Client: Which surface does this minibinder cover? The target is the large subunit of exodeoxyribonuclease VII from Gammaproteobacteria, possibly just one domain of it.

Target sequence: MWISGEISNFTQPASGHWYFTLKDDTAQVRCAMFRNSNRRVTFRPQHGQQVLVRANITLYEPRGDYQIIVESMQPAGEGAFAAEV

Starting binder: MSRRERIVRKLRKLHRKFKKIFSGVNSEVAKQFLKYIRLVIKNGGKLLTEQSLVSFKFIFKLLLRQAKEMGIKVDEKEANKLFDEVEKLVKQ

In silico complex, binder last:
Amino acid sequence: MWISGEISNFTQPASGHWYFTLKDDTAQVRCAMFRNSNRRVTFRPQHGQQVLVRANITLYEPRGDYQIIVESMQPAGEGAFAAEV
Amino acid sequence: MSRRERIVRKLRKLHRKFKKIFSGVNSEVAKQFLKYIRLVIKNGGKLLTEQSLVSFKFIFKLLLRQAKEMGIKVDEKEANKLFDEVEKLVKQ
Repeated sequence: MWISGEISNFTQPASGHWYFTLKDDTAQVRCAMFRNSNRRVTFRPQHGQQVLVRANITLYEPRGDYQIIVESMQPAGEGAFAAEV
Repeated sequence: MSRRERIVRKLRKLHRKFKKIFSGVNSEVAKQFLKYIRLVIKNGGKLLTEQSLVSFKFIFKLLLRQAKEMGIKVDEKEANKLFDEVEKLVKQ
């Protein structure tokens, strides 16, 4: 499914996986984009950047936390969405 | 009735509403939303804190958007009111 939001707390540990938060004015969710997916992204994600992601929602049951597993990412503020594929 | 018991009662109502709305619909967002509610209820409301509420709210808003995009009719005013009641109880 496609989800839009503002990137915050972007980190890239030595593993090469990306971890960040997507937020809006009242809510936020933790995201991960693993290296095999993030190598296809053609821009450097930055704090404060509006993005559109294709993702799956998961639940980490011991803490009752949602996490979004991101499969693709594109900028959202440029007026164009991903092509028809 | 305690605050957590009131939260659990509101969550049962929210679960019934959305289970009916998405009945027969293949939606992973709806499945994860309903699964979370059942998890919180099973633990007596303990897992729903001010911290976990922020992501729960994100998923709730996403689910309402998905319902609209799929052409599923949802009384958004009623749904938002019920969610706001849960949020207020969590933040007391």

Consultant: It covers a surface made mostly of strands and bordered by a polar loop. The binder's second helix lies along target residues I57 to Y66. Its third helix crosses target M1, I3, L22 and the stretch from D24 to V29. Every structure and outcome here is computed rather than measured, with binding predicted from a model's score for the interface.

Client: Each candidate changes one binder residue in the parent, meaning the best design so far. Take F56V, in the third helix, where the phenylalanine only grazes target Y66.

Consultant: It is computed to be unfavorable, and the model cannot place the binder with confidence. So faint a contact hardly explains that. The ring may support the binder's own fold, and valine is also less suited to a helix.

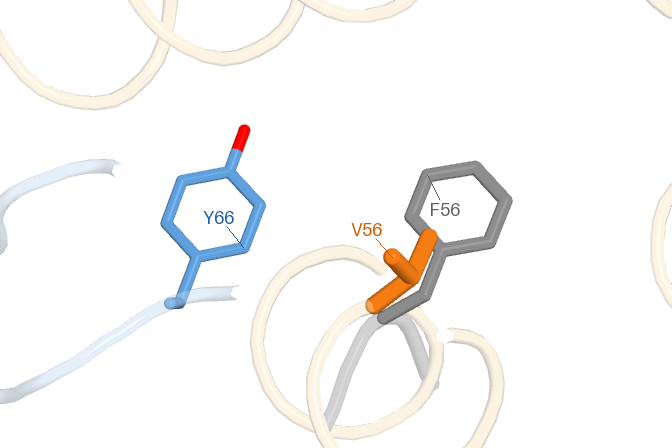
Binder change F56V near target Y66, with the old side chain in gray, the new one in orange and target residues in blue. In every panel, a dashed line is a polar contact in that particular model; only those that persist from model to model count as bonds in the text.

Client: What about L39A? This leucine in the second helix rests against target E61.

Consultant: That change is predicted to weaken binding sharply, and no reliable complex emerges. A leucine can cover the nonpolar stem of a glutamate, which alanine is probably too short to reach.

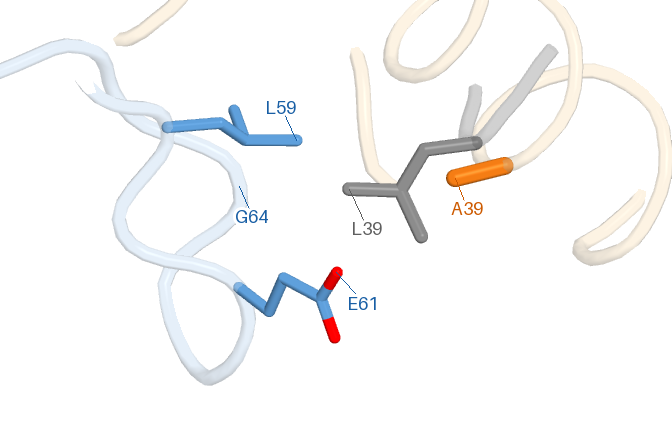
Binder change L39A with target L59, E61 and G64.

Client: L47Q is in a binder loop, where the leucine brushes the target from E61 to G64.

Consultant: The candidate is inferior by the score, with its placement uncertain. Even light nonpolar cover may be useful at this edge, and a polar amide would supply it less well.

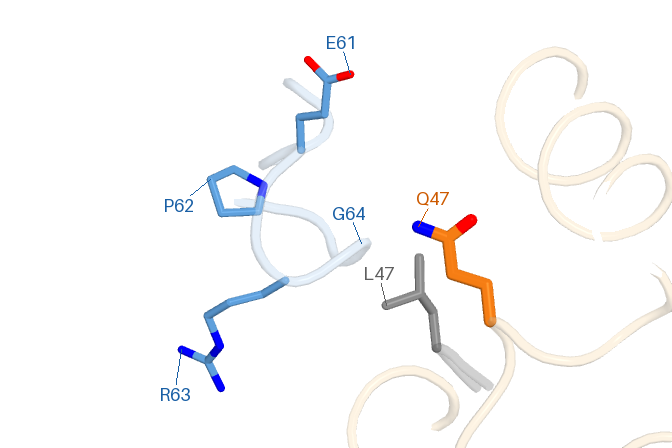
Binder change L47Q beside target E61, P62, R63 and G64.

Client: How does F58L fare? From the third helix, the ring sits against target I3, L22, A27, Q28 and V29.

Consultant: It is predicted to diminish binding greatly, leaving no dependable binding mode. Leucine keeps the hydrophobic character, so the likely shortfall is size and shape: it cannot spread across this patch as a broad ring does.

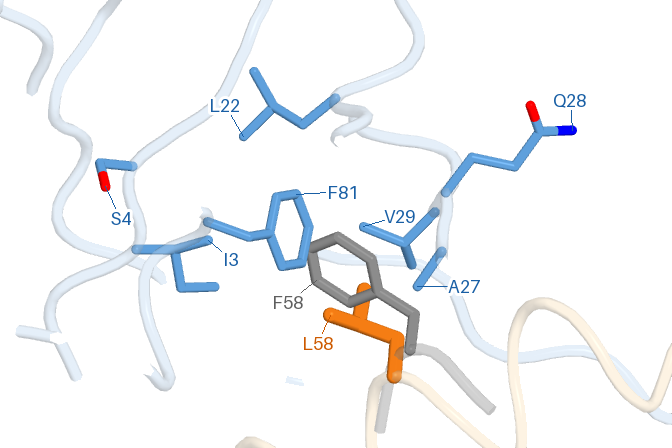
Binder change F58L among target I3, L22, A27, Q28 and V29.

Client: And S52N? That serine, also in the third helix, makes only glancing contact with target G64.

Consultant: This one is predicted to strengthen binding, and it becomes the parent. The asparagine hydrogen-bonds to the backbone of target R63 and G64. Its longer reach and amide group seem to suit a turn where glycine leaves the main chain exposed.

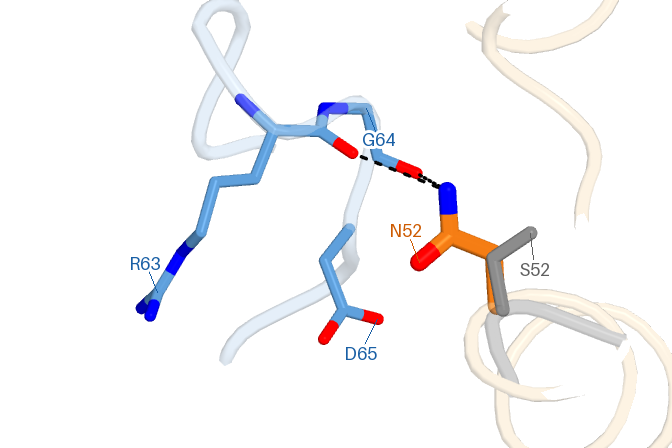
Binder change S52N next to target R63, G64 and D65.

Client: With N52 in place, consider Y36F in the second helix. The tyrosine lies against target L59, G64 and Y66 and hydrogen-bonds to the G64 backbone.

Consultant: By the score it is far inferior. The ring keeps those neighbors, but the hydrogen bond goes with the hydroxyl. Nearby, binder Q32 trades its packing on target I57 and its bond to Y66 for a bond to the I57 backbone. Binder K35 leaves target L59, while binder V54 gains target A27. The hydroxyl may therefore help hold the helix in position.

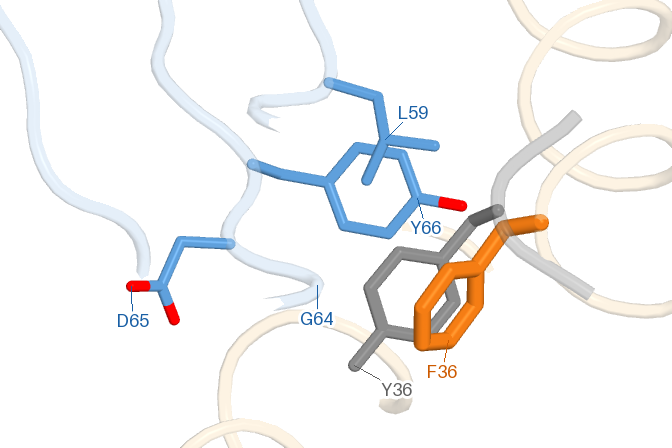
Binder change Y36F with target L59, G64, D65 and Y66.

Client: What happens with S55Y? This third-helix serine nestles against target V29 and Y66, hydrogen-bonds to D65, and shares a main-chain hydrogen bond with Q28.

Consultant: The change is computed to be strongly unfavorable, and the binder finds no convincing position. Where the two backbones come this close, there is probably no room for an aromatic ring.

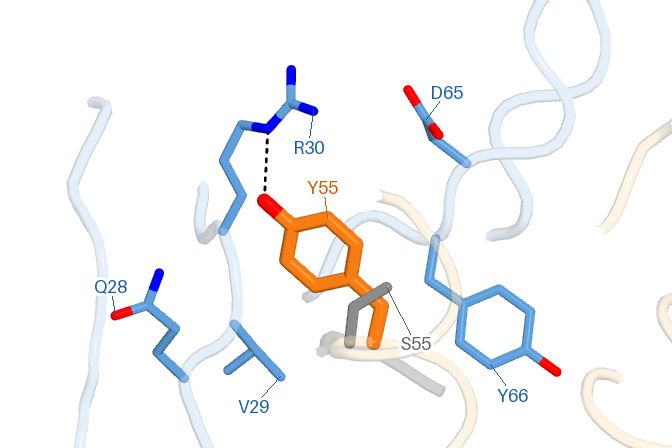
Binder change S55Y among target Q28, V29, D65 and Y66.

Client: E69L lies farther along that helix, where the glutamate has no consistent contact with the target.

Consultant: Binding is predicted to weaken a great deal. The leucine reaches A83 near the target's C-terminus, while binder S55 loses its hydrogen bond to target D65. The new contact may disturb the main interface, or the charge may have been useful to the binder itself.

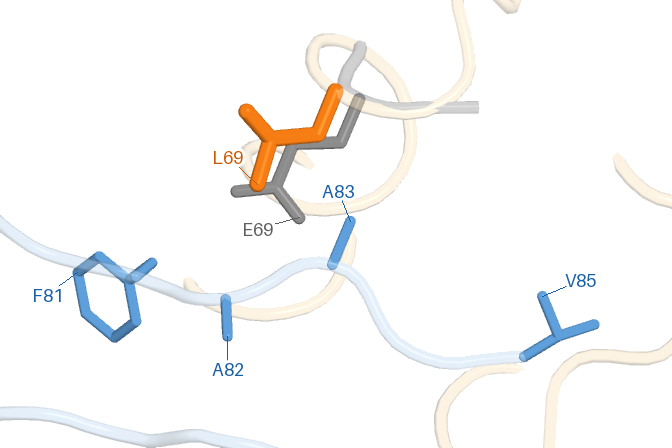
Binder change E69L near target F81, A82, A83 and V85.

Client: Suppose F58M replaces the ring that spans target I3, L22 and A27 to V29.

Consultant: The result is much inferior to the parent by the score. Methionine retains target A27, Q28 and V29 but misses I3 and L22. Binder V54 loses its main-chain bond to target Q28, and binder S55 comes off target V29, although binder F56 settles onto target Y66. A slender chain apparently leaves part of the patch unfilled and loosens its neighbors.

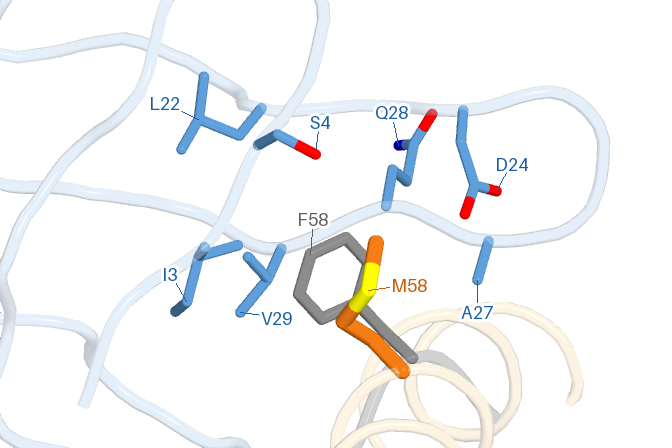
Binder change F58M with target I3, L22, A27, Q28 and V29.

Client: In the second helix, what does Q32S do? The glutamine leans on target I57 and has a hydrogen bond involving the backbone with Y66.

Consultant: It is predicted to diminish binding. The bond to Y66 survives, but the packing on I57 disappears, as does the bond from binder S55 to target D65. Serine is probably too short to stand in for glutamine.

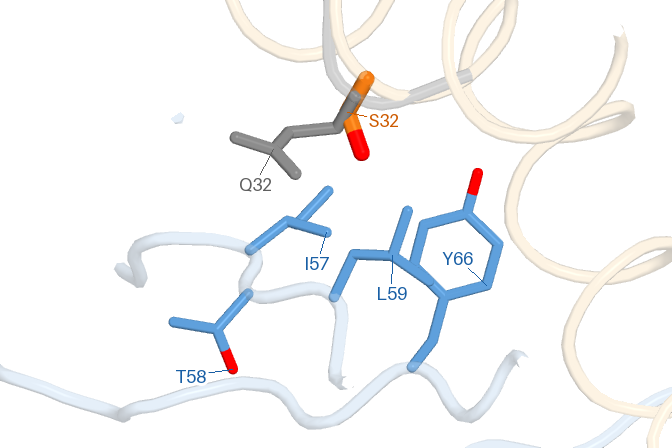
Binder change Q32S beside target I57, T58, L59 and Y66.

Client: How about S55L, at the serine that bonds to target Q28 and D65 and touches V29 and Y66?

Consultant: A steep weakening of binding is predicted, with no trustworthy arrangement of the two chains. Leucine cannot hydrogen-bond to D65 through its side chain, and it adds bulk. Together with the tyrosine result, that suggests a tight space suited to a small polar residue.

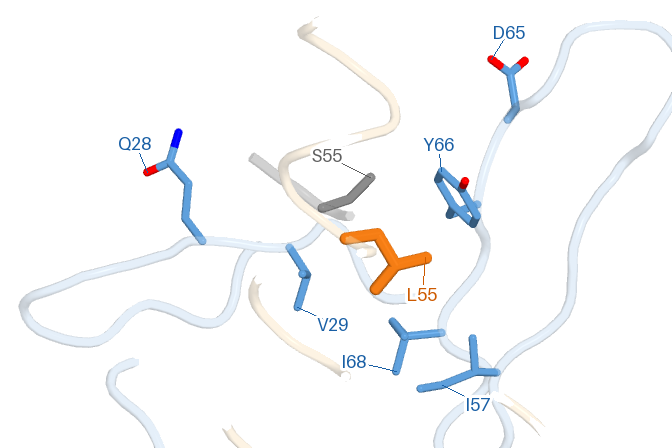
Binder change S55L among target Q28, V29, D65 and Y66.

Client: L62F alters the third-helix leucine that covers target M1 and I3.

Consultant: That is computed to be highly unfavorable, and the model no longer settles on a complex. Both residues are hydrophobic, so I infer that the larger, rigid ring fits poorly against the start of the target's first strand.

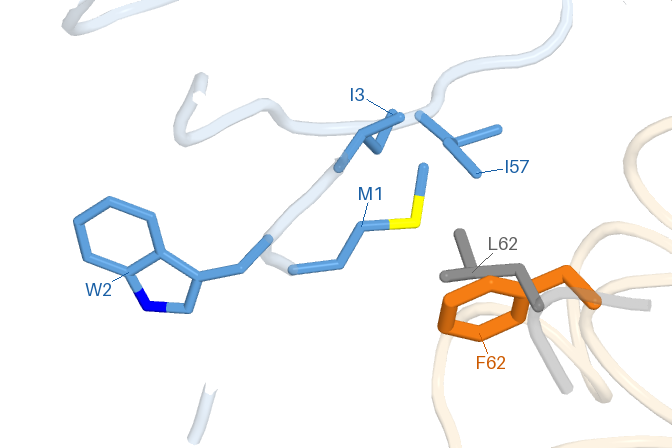
Binder change L62F with target M1, W2, I3 and I57.

Client: What of L39M, at the leucine resting on target E61?

Consultant: It is predicted to diminish binding substantially. Methionine only skims target L59 and E61. Binder N52 gains contact with target D65, but binder S55 loses target V29. Given the alanine result too, leucine's branched shape seems to matter beyond simply being nonpolar.

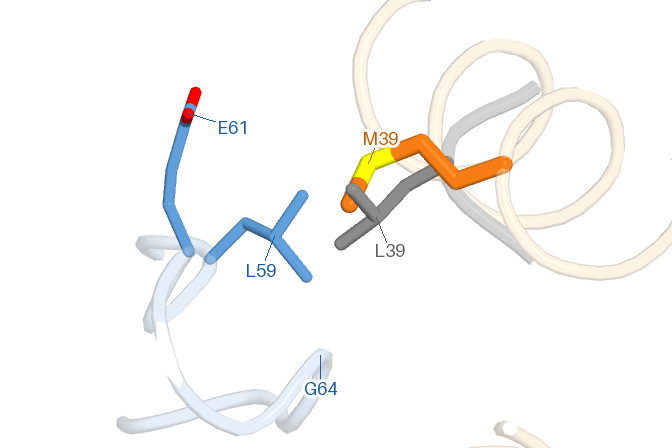
Binder change L39M near target L59, E61 and G64.

Client: And Q32L, where the glutamine meets target I57 and bonds to Y66?

Consultant: The score makes it inferior. Leucine keeps both the I57 packing and the backbone hydrogen bond, so the contacts do not explain the drop. With serine also falling short, the position may prefer glutamine's combination of length and polarity.

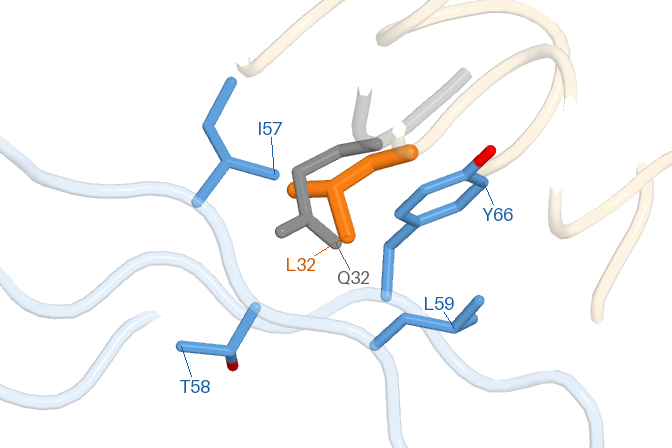
Binder change Q32L beside target I57, T58, L59 and Y66.

Client: Take E69W, at the glutamate that has no lasting partner on the target.

Consultant: This candidate is computed to be very unfavorable. The tryptophan lies against target V85, and binder N52 picks up target D65. Added contacts alone do not account for the loss. Both hydrophobic replacements reach the target's tail and both remove a charge, and either effect could be responsible.

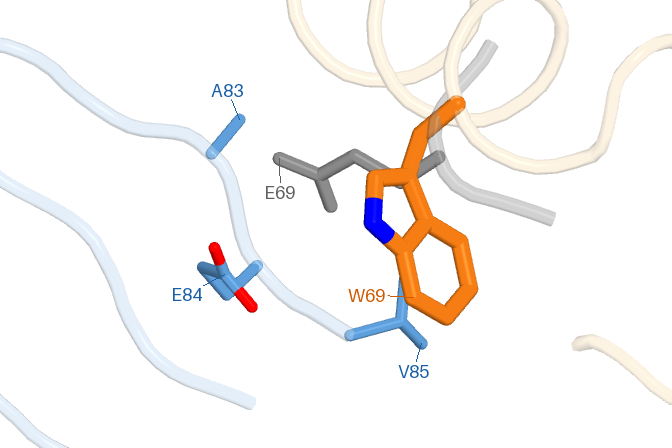
Binder change E69W near target A83, E84 and V85.

Client: What does F58T do to the ring's site on target I3, L22 and A27 to V29?

Consultant: It is predicted to weaken binding severely, and the binder's position becomes doubtful. Threonine is small and partly polar, so it presumably leaves the patch uncovered. As with leucine and methionine, the area of the ring is missing.

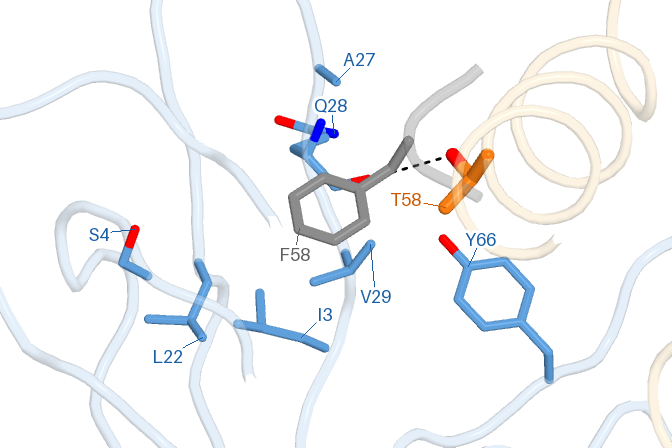
Binder change F58T among target I3, L22, A27, Q28 and V29.

Client: F33W is in the second helix, where the phenylalanine just brushes target Y66.

Consultant: The change is computed to be unfavorable. Tryptophan touches Y66 just as lightly, so the interface offers no clear reason. The larger ring may fit less well within the binder.

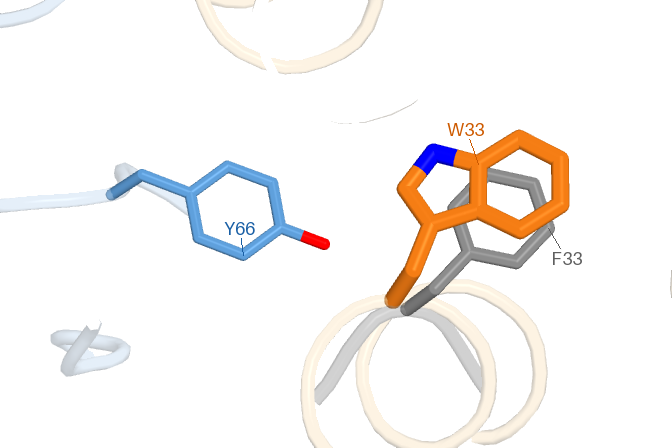
Binder change F33W next to target Y66.

Client: And V54L? This third-helix valine lies against target Q28 and shares a main-chain hydrogen bond with it.

Consultant: It is predicted to boost binding, so it becomes the parent. Leucine keeps the same bond and the same packing partner, leaving the cause open. It may cover the glutamine's stem better, and it generally favors a helix more than valine does.

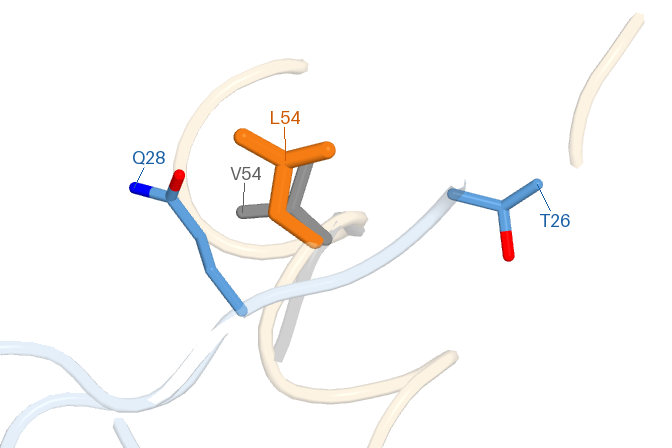
Binder change V54L with target T26 and Q28.

Client: Which design comes out best overall?

Consultant: The one carrying S52N and V54L. It is far superior to the start by the score, and its interface is predicted with confidence.

Final binder: MSRRERIVRKLRKLHRKFKKIFSGVNSEVAKQFLKYIRLVIKNGGKLLTEQNLLSFKFIFKLLLRQAKEMGIKVDEKEANKLFDEVEKLVKQ

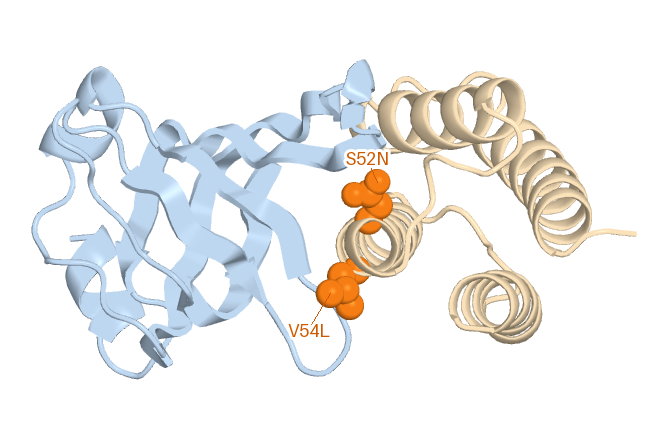
The whole final complex, with the target in pale blue, the binder in pale orange and the side chains changed from the start as orange spheres.

Client: So what does this target want from a binder?

Consultant: The predictions favor closely fitted nonpolar side chains: binder F58 over target I3, L22 and V29, binder L62 on target M1 and I3, and binder L39 on target L59 and E61. Leucine is also preferred at binder positions 47 and 54.

Around target R63 to D65, they favor hydrogen-bonding groups, supplied by binder N52, Y36 and a small S55, with binder Q32 preferred beside target I57 and Y66. Salt bridges from binder K35 to target E61 and from binder K61 to target D24 and D25 are also modelled, though no candidate tests them.

They disfavor added bulk at binder positions 55 and 62, smaller side chains at 58, losing the hydroxyl at 36, and hydrophobic replacements for E69. Binder F33 and F56 also do better than the alternatives tried, despite their faint contact with the target.